# Mutating a minibinder against a Campylobacter plasmid mobilization protein

The target is a plasmid mobilization protein from Campylobacter ureolyticus, or possibly one domain of it.

Target sequence: MLKHRLTIRINDDLFEKIKSQANLTGLSISRYIRQALFKTKPPTHKFDKEVVYKLSEVGSNLNQLVYKIDNKECVSNENILKILIEIYNVLNEISKNIGDKTW

Starting minibinder: NKSDRMSLSELKQIVREIIDDPNLSPEEIARRILKIARKKYERLLEAIEEGADDAEIIEALSQTIYVLAELKIFIKKLIRANQ

Backbone model:
């Protein structure tokens, strides 16, 4: 029993892929999408919400540092190092969560 | 864009050339390496948002980590030289 409706916008490349795959399998677009999603793992398995939040903070800190250097603000080498160590540790933690293939 | 997907080996050469350039000040070296790190981080975010396969995400993450590690090493050297 179908109880819910979702509306999403998708680009042309994804639309053509969905359309061709549904046609190859003999399914309507809606049935193809439901069947494909039912059989897949959630994408968040590799990037839990805590890691995604910390990645956002990494981006903010990195952008702040680039802005300060571009505008020749006085930023000590010790402060730069502290921020770099924090970013580096977060990125290594993320890498361990998705596999041991990081350099 | 495949032209923006340099190998880790190519990235290592570019970063080494910047660090070893005798015509660049320490501040300019740090600036150039940090801008490369931002570009690699932005590529990592794009790969995640696009749903790229694991190999592409891991490669983008590895390149980001590498550039930041080299910048960290360089800044540690600057601090030691001032002691």
């Amino acid at each position: 029993m179908l109880k819910h409706r979702l509306t999403i916008r998708i680009n042309d490349d994804l639309f053509e892929k969905i359309k061709s795959q549904a046609n190859l399998t003999g399914l309507s677009i809606s049935r193809y999408i439901r069947q494909a999603l039912f059989k897949t793992k959630p994408p968040t398995h590799k990037f839990d919400k805590e890691v995604v939040y910390k990645l956002s903070e990494v981006g903010s800190n990195l952008n702040q540092l680039v802005y300060k250097i571009d505008n020749k603000e006085c930023v000590s080498n010790e402060n730069i190092l502290k921020i770099l160590i924090e970013i580096y540790n977060v990125l290594n933690e993320i890498s361990k969560n998705i596999g041991d293939k990081t350099w | 864009n495949k032209s923006d997907r340099m190998s880790l080996s190519e990235l290592k050469q570019i970063v080494r050339e910047i660090i070893d350039d005798p015509n660049l000040s320490p501040e300019e070296i740090a600036r150039r390496i940090l801008k490369i790190a931002r570009k690699k981080y932005e590529r990592l975010l794009e790969a995640i948002e696009e749903g790229a396969d694991d190999a592409e995400i891991i490669e983008a993450l590895s390149q980001t980590i590498y550039v930041l590690a080299e910048l960290k090493i360089f800044i540690k050297k600057l601090i030691r030289a001032n002691q």

All structures and binding changes described here are computational predictions, and none has been confirmed by measurement.

## I65V

The first parent is the starting design, whose Ile65, on helix 3, packs against target Tyr88 and Leu91. Modeling suggests that, upon I65V, the binder loses affinity. The variant has no reliable docked structure. Valine is one carbon shorter and may not reach far enough into this hydrophobic patch.

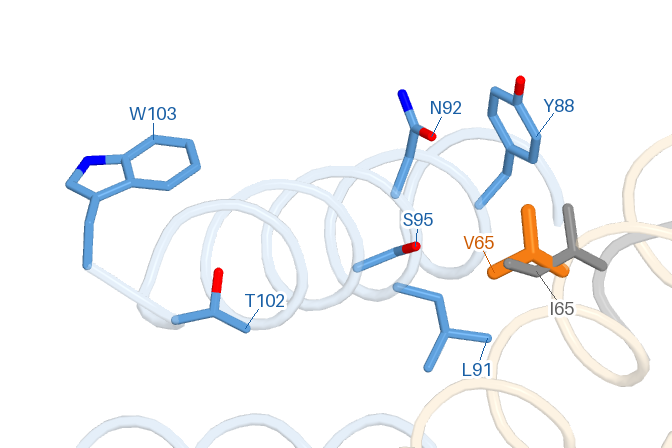
I65V near target Tyr88 and Leu91, with the old side chain gray, the new one orange and target residues blue. These views use one predicted model apiece and draw its polar contacts as dashes; the discussion ignores those that don't recur across predictions.

## R31V

Arg31, on binder helix 2, lies against target Ile69 and forms a salt bridge with target Asp70. Given R31V, the model expects diminished binding. The binder's placement becomes uncertain. Valine has neither the charge nor the reach of arginine, so both interactions probably suffer.

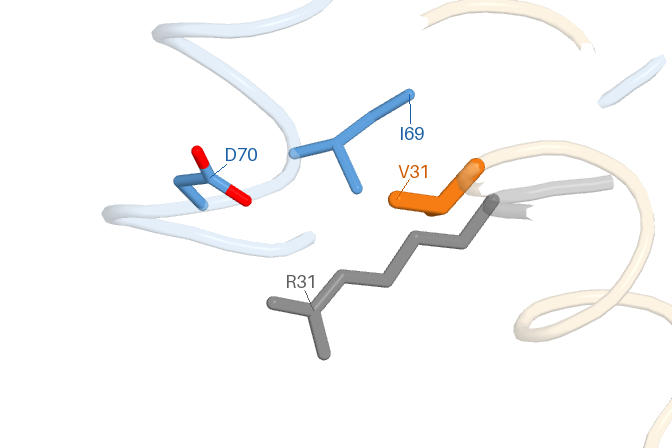
R31V beside target Ile69 and Asp70.

## R38Q, L61K and L68A

Binder Arg38, on helix 2, only grazes target Leu62, Asn63 and Val66. On helix 3, Leu61 packs against target Leu91, Ile94 and Ser95, while Leu68 brushes target Leu62, Leu84, Ile87 and Leu91. The binding outlook for R38Q, L61K and L68A together is strongly positive, and this variant becomes the parent.

Gln38 now packs against target Leu62 and Val66 and hydrogen-bonds to Asn63. Lys61 hydrogen-bonds to target Ser95, and Ala68 rests against target Tyr88. Nearby contacts shift too: binder Tyr41 gains target Ile87 but loses a hydrogen bond to the Gly59 backbone, and binder Ile65 leaves target Tyr88. Smaller residues at 38 and 68 may let the helices seat better, though no single mutation can be credited.

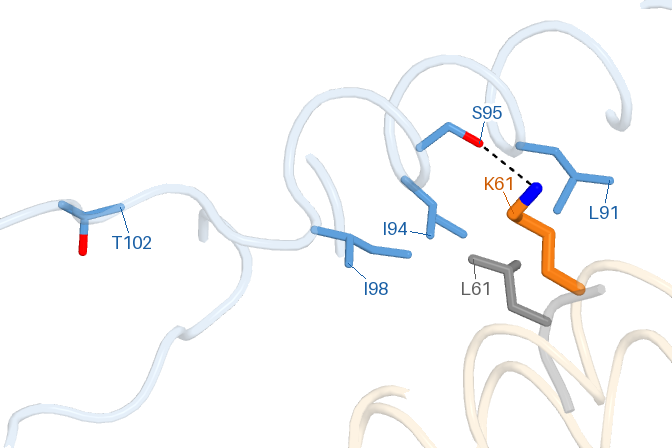
L61K among target Leu91, Ile94, Ser95 and Ile98.

## K76M

Lys76, on binder helix 3, packs against target Leu81. Modeling suggests that the binder retains about the same affinity after K76M, and the parent is kept. Methionine touches the same leucine, so this contact seems to need only a flexible stretch of carbons, with or without a charge.

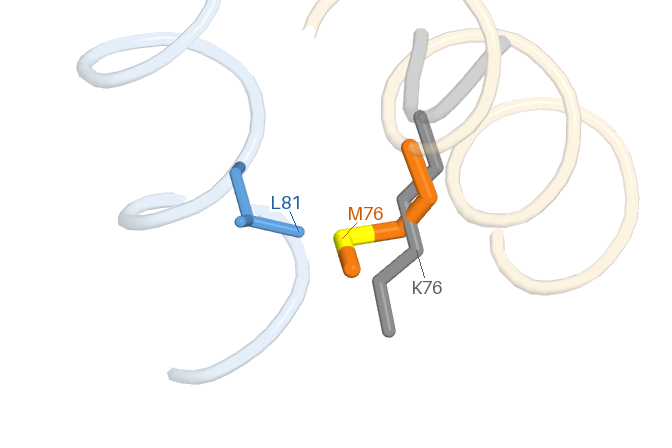
K76M next to target Leu81.

## K35E

Binder Lys35, on helix 2, leans on target Val66 and forms a salt bridge with target Asp70. Given K35E, the model expects greatly diminished binding. No convincing complex emerges. Reversing the charge puts a carboxylate near the target's aspartate, probably turning attraction into repulsion.

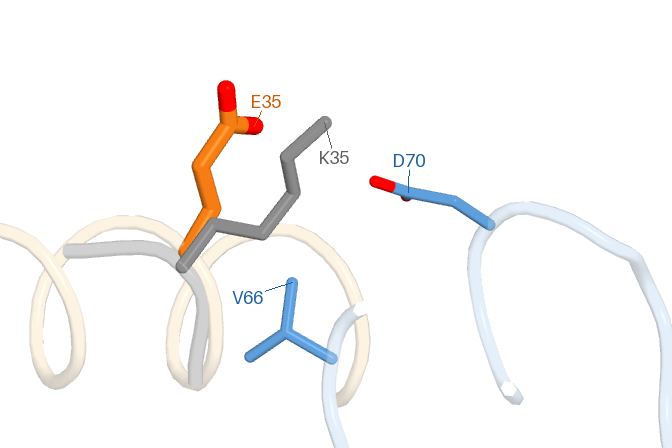
K35E, overlaid on the parent's pose, with target Val66 and Asp70.

## L34Q

Leu34 of binder helix 2 sits against target Leu62, Leu65 and Val66. For L34Q, the predicted effect on binding is strongly negative. The model cannot place the variant with confidence. Glutamine is similar in size, but its polar amide is likely costly to bury among side chains that offer no hydrogen bonds.

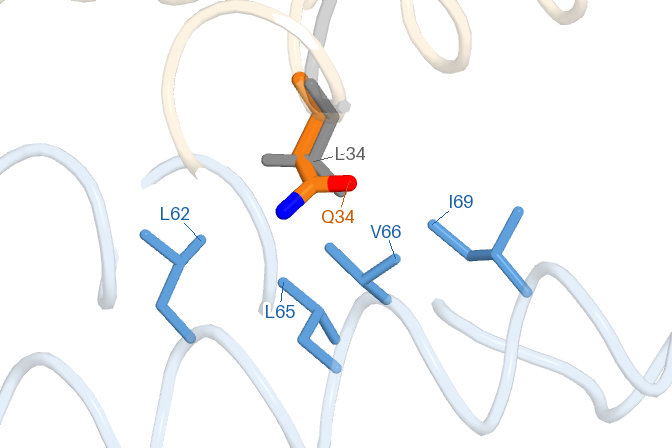
L34Q, overlaid on the parent's pose, with target Leu62, Leu65, Val66 and Ile69.

## Y41K

Tyr41, on binder helix 2, hydrogen-bonds to the backbone of target Leu55 and packs against Leu55, Val58, Gly59, Leu62, Ile87 and Val90. Modeling suggests that, upon Y41K, the binder loses much of its affinity. The docking becomes unreliable. A slender lysine probably cannot fill the ring's space, and it brings a charge into a largely nonpolar pocket.

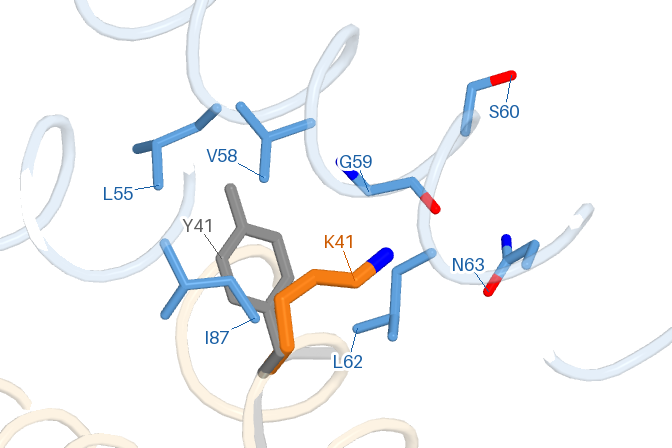
Y41K, overlaid on the parent's pose, with target Leu55, Val58, Leu62 and Ile87.

## Q38H

The binder's Gln38 packs against target Leu62 and Val66 and hydrogen-bonds to Asn63. With Q38H, the model expects much weaker binding. It finds no trustworthy arrangement of the pair. Histidine can also form hydrogen bonds, but its rigid ring may fit poorly where the narrower, flexible glutamine lies against the target helix.

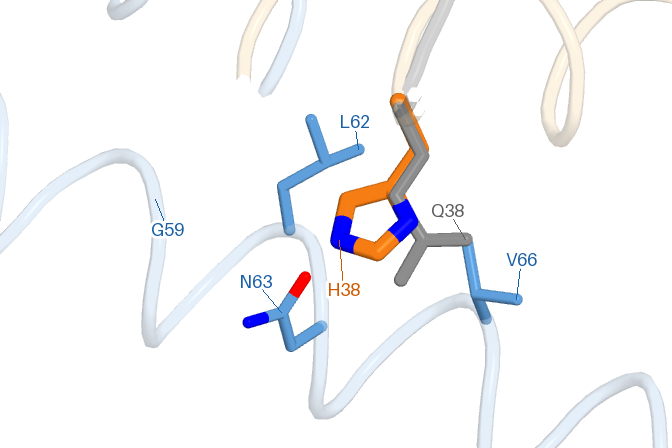
Q38H, overlaid on the parent's pose, with target Leu62, Asn63 and Val66.

## R31I, Y41D and K72I

Binder Arg31 contacts target Ile69 and Asp70, Tyr41 fills the pocket around target Leu55 and Leu62, and Lys72, on helix 3, skims target Leu81, Leu84 and Tyr88. The binding outlook for R31I, Y41D and K72I is strongly negative. No dependable structure results. Losing the salt bridge and putting a charge in the aromatic pocket both echo earlier losses, so the effect of K72I cannot be read.

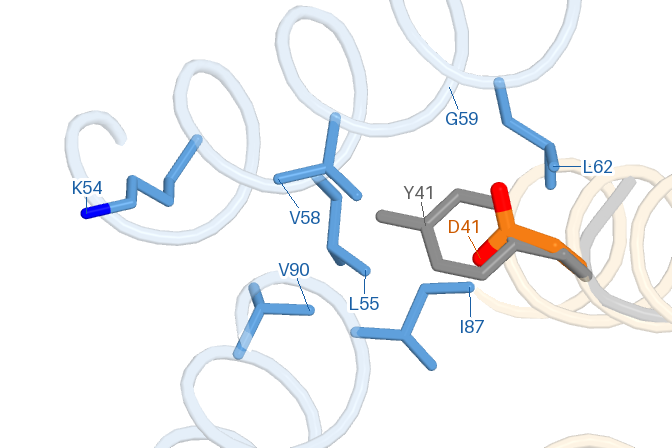
Y41D, overlaid on the parent's pose, with target Leu55, Val58, Leu62 and Ile87.

## A37R

Ala37, on binder helix 2, makes only glancing contact with target Leu62. Modeling suggests that A37R costs the binder much of its affinity. Where this variant would sit is unclear. Arginine probably crowds a hydrophobic part of the interface, a reminder that light contact need not mean spare room.

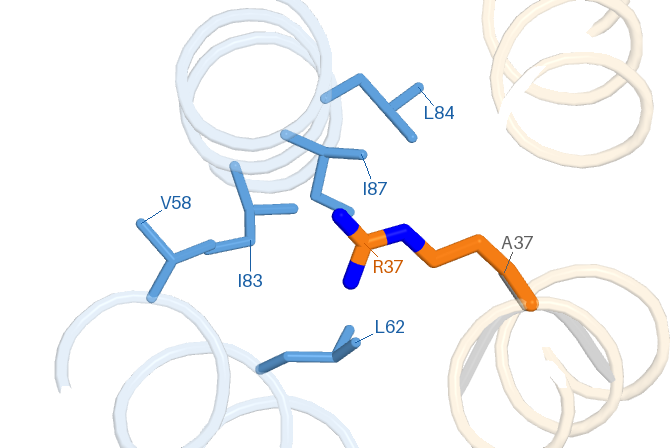
A37R, overlaid on the parent's pose, with target Val58, Leu62, Leu84 and Ile87.

## T64V

Thr64, on binder helix 3, packs against target Leu91. Given T64V, the model expects sharply diminished binding. The variant does not settle into a credible complex. The contacts do not explain this, since valine has nearly the same shape and should suit a leucine neighbor.

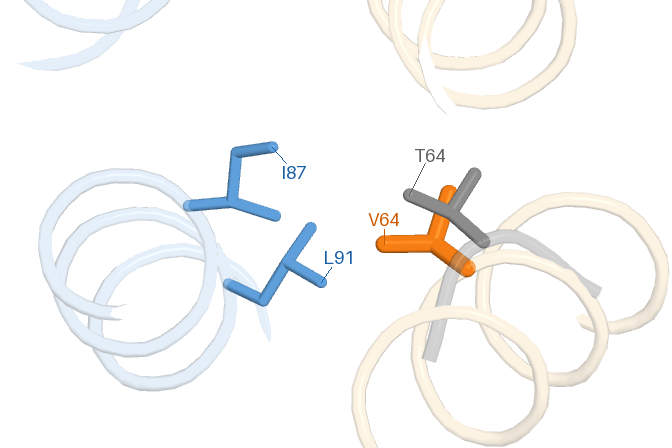
T64V, overlaid on the parent's pose, with target Ile87 and Leu91.

## K72E

Binder Lys72 has only marginal contact with target Leu81, Leu84 and Tyr88. The binding outlook for K72E is strongly positive, and the variant becomes the parent, retaining R38Q, L61K and L68A.

Glu72 packs against target Tyr88 and hydrogen-bonds to it, while the backbone of binder Ala69 gives up its own bond to that tyrosine. A carboxylate is a good acceptor for a tyrosine hydroxyl, which plausibly explains the gain. Because it is made alone, this mutation can take the credit.

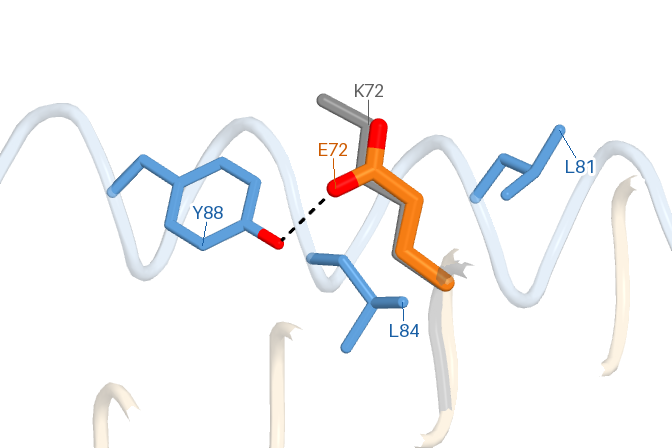
K72E with target Leu81, Leu84 and Tyr88, the old binder overlaid on the new pose.

## K35Y, I58Q and I75V

Binder Lys35 contacts target Val66 and pairs with Asp70. On helix 3, Ile58 packs against target Ile98 and Asp100, and Ile75 against target Asn77, Ile80 and Leu81. Modeling suggests that, upon K35Y, I58Q and I75V, the binder loses a great deal of affinity.

Tyr35 hydrogen-bonds to target Asp70, but neither it nor binder Arg31 forms a salt bridge there. Gln58 scarcely reaches target Ile98, while Val75 keeps the old neighbors. Lost charge pairing and looser packing are plausible causes, though they cannot be separated.

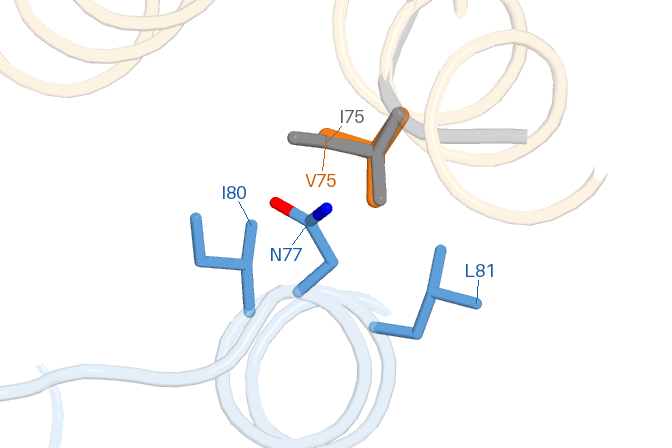
I75V beside target Asn77, Ile80 and Leu81.

## L34A, A52G and I79L

Binder Leu34 rests on target Leu62, Leu65 and Val66. Ala52, in a binder loop, grazes target Lys46, and Ile79, on helix 3, touches target Asn77. Given L34A, A52G and I79L, the model expects greatly diminished binding.

Ala34 only brushes target Val66 and Ile69, and binder Lys35 loses its contact with Val66. The Gly52 backbone gains a hydrogen bond to target Lys46, and Leu79 still touches target Asn77. Lost packing at 34 is the likeliest cause, in line with L34Q, although it is not isolated here.

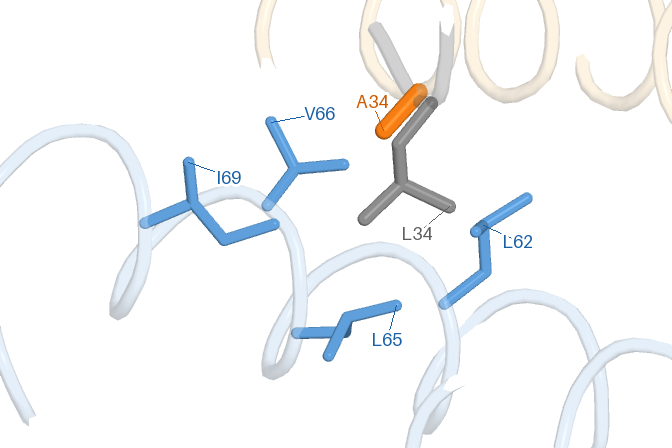
L34A facing target Leu62, Leu65, Val66 and Ile69.

## Q38A, Y41W and L45A

Along binder helix 2, Gln38 contacts target Leu62, Asn63 and Val66, Tyr41 occupies its pocket, and Leu45 packs against target Leu55. The binding outlook for Q38A, Y41W and L45A is likely neutral, so the parent stays.

Trp41 keeps the hydrogen bond to the target Leu55 backbone and most of the packing, adding target Leu91. Both alanines make little contact, but binder Leu44 and Ile48 now reach target Leu55. The larger ring and this repacking may offset what the alanines give up. Evidently the Gln38 hydrogen bond is dispensable in this combination.

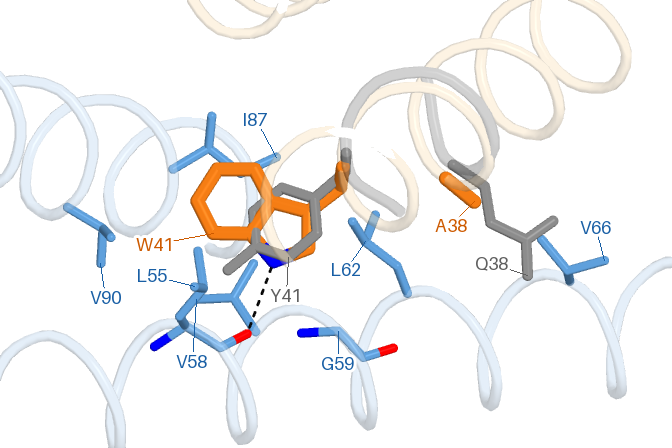
Y41W and Q38A with target Leu55, Val58, Leu62, Val66 and Ile87.

## Y41K, L45F and D54T

Binder Tyr41 and Leu45 both contact target Leu55, while Asp54, on helix 3, forms a salt bridge with target Lys46 and touches Ile98. Modeling suggests a large loss of affinity upon Y41K, L45F and D54T. The binder has no well-defined position. Y41K alone was already very damaging in an earlier parent, so this says little about the other two mutations.

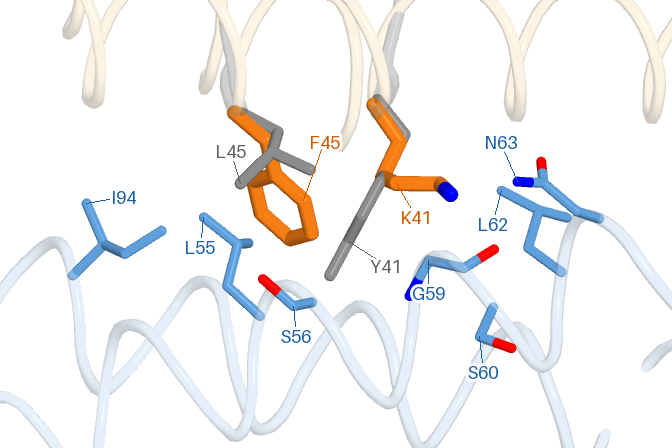
Y41K and L45F, overlaid on the parent's pose, with target Leu55, Gly59, Leu62 and Ile94.

## I65P

In the current parent, binder Ile65 packs against target Leu91 and Trp103. Given I65P, the model expects far weaker binding. The predicted complex is too uncertain to interpret. Proline lacks isoleucine's reach and a backbone NH, so it probably both loosens the packing and distorts helix 3.

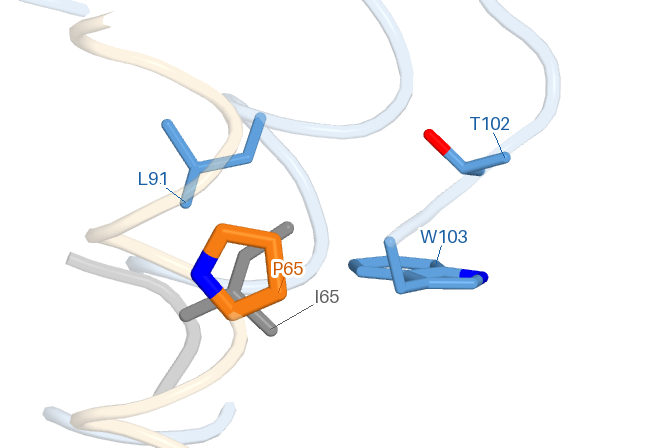
I65P, overlaid on the parent's pose, with target Leu91, Thr102 and Trp103.

## P26D

Pro26, at the start of binder helix 2, has no consistent contact with the target. For P26D, the binding outlook is likely neutral, and the parent is kept. Aspartate makes no lasting contact either. Both residues suit the first turn of a helix, so the fold is probably undisturbed.

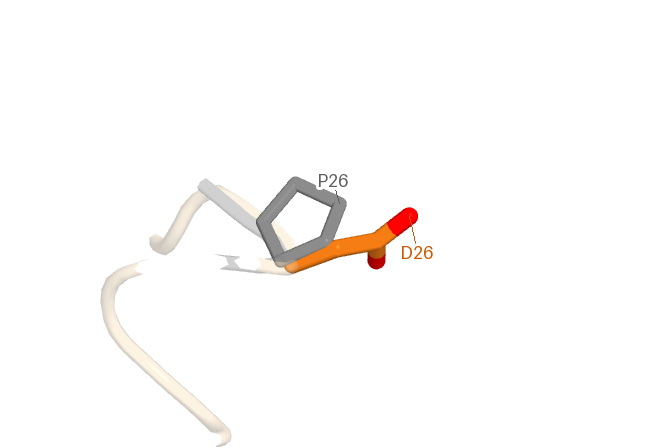
P26D, with no target residue close enough to be drawn.

## I57T, E72D and I75G

On binder helix 3, Ile57 packs against target Phe47, Glu72 hydrogen-bonds to target Tyr88, and Ile75 contacts target Asn77, Ile80 and Leu81. Modeling suggests that, upon I57T, E72D and I75G, the binder loses much of its affinity. No clear binding mode remains. Threonine and glycine shed hydrophobic surface, glycine may loosen the helix, and aspartate may fall short of the tyrosine. Any of these could contribute.

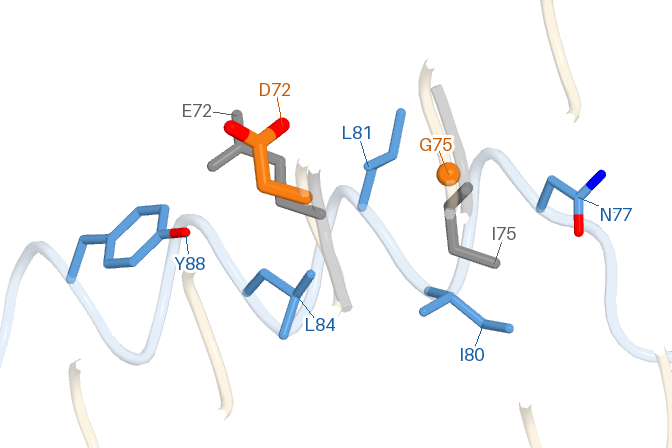
E72D and I75G, overlaid on the parent's pose, with target Asn77, Ile80, Leu81 and Tyr88.

## What the predictions favor

The best design carries R38Q, L61K, L68A and K72E. Its interface is modeled with confidence, and it is predicted to bind far better than the starting design.

Final minibinder: NKSDRMSLSELKQIVREIIDDPNLSPEEIARRILKIAQKKYERLLEAIEEGADDAEIIEAKSQTIYVAAELEIFIKKLIRANQ

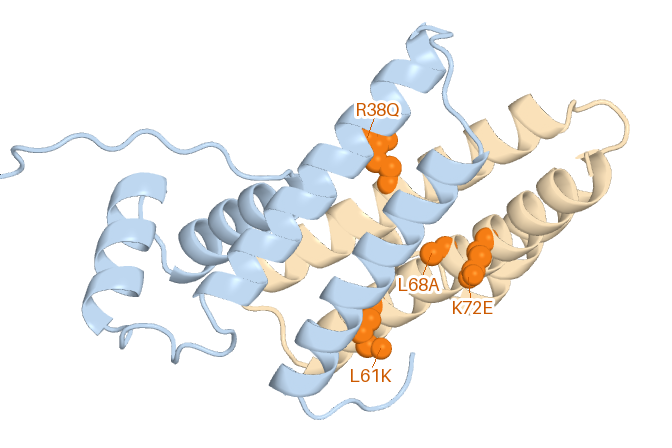
The final complex, with the target pale blue, the binder pale orange and side chains that differ from the start as orange spheres.

On binder helix 2, the predictions favor leucine at 34, against target Leu62, Leu65 and Val66, and an aromatic residue at 41 that can hydrogen-bond to the target Leu55 backbone. Tyrosine serves there, as does tryptophan alongside alanines at 38 and 45. Positive residues at 31 and 35 suit target Asp70. Position 37 appears best kept small, and 38 takes glutamine but not histidine.

On helix 3, they favor glutamate at 72, bonding to target Tyr88, along with threonine at 64 and isoleucine at 65 against target Leu91. Ala68 and Lys61 belong to a favorable combination, and in the final model Lys61 hydrogen-bonds to target Ser95 and forms a salt bridge with Asp100. The isoleucines at 57, 58 and 75 and the pairing of Asp54 with target Lys46 seem worth keeping, though none is tested alone. Positions 26 and 76 tolerate the changes tried.

The predictions argue against a negative charge facing target Asp70, charged or polar residues in the hydrophobic sites at 34 and 41, bulk at 37, and shorter side chains or proline at 65.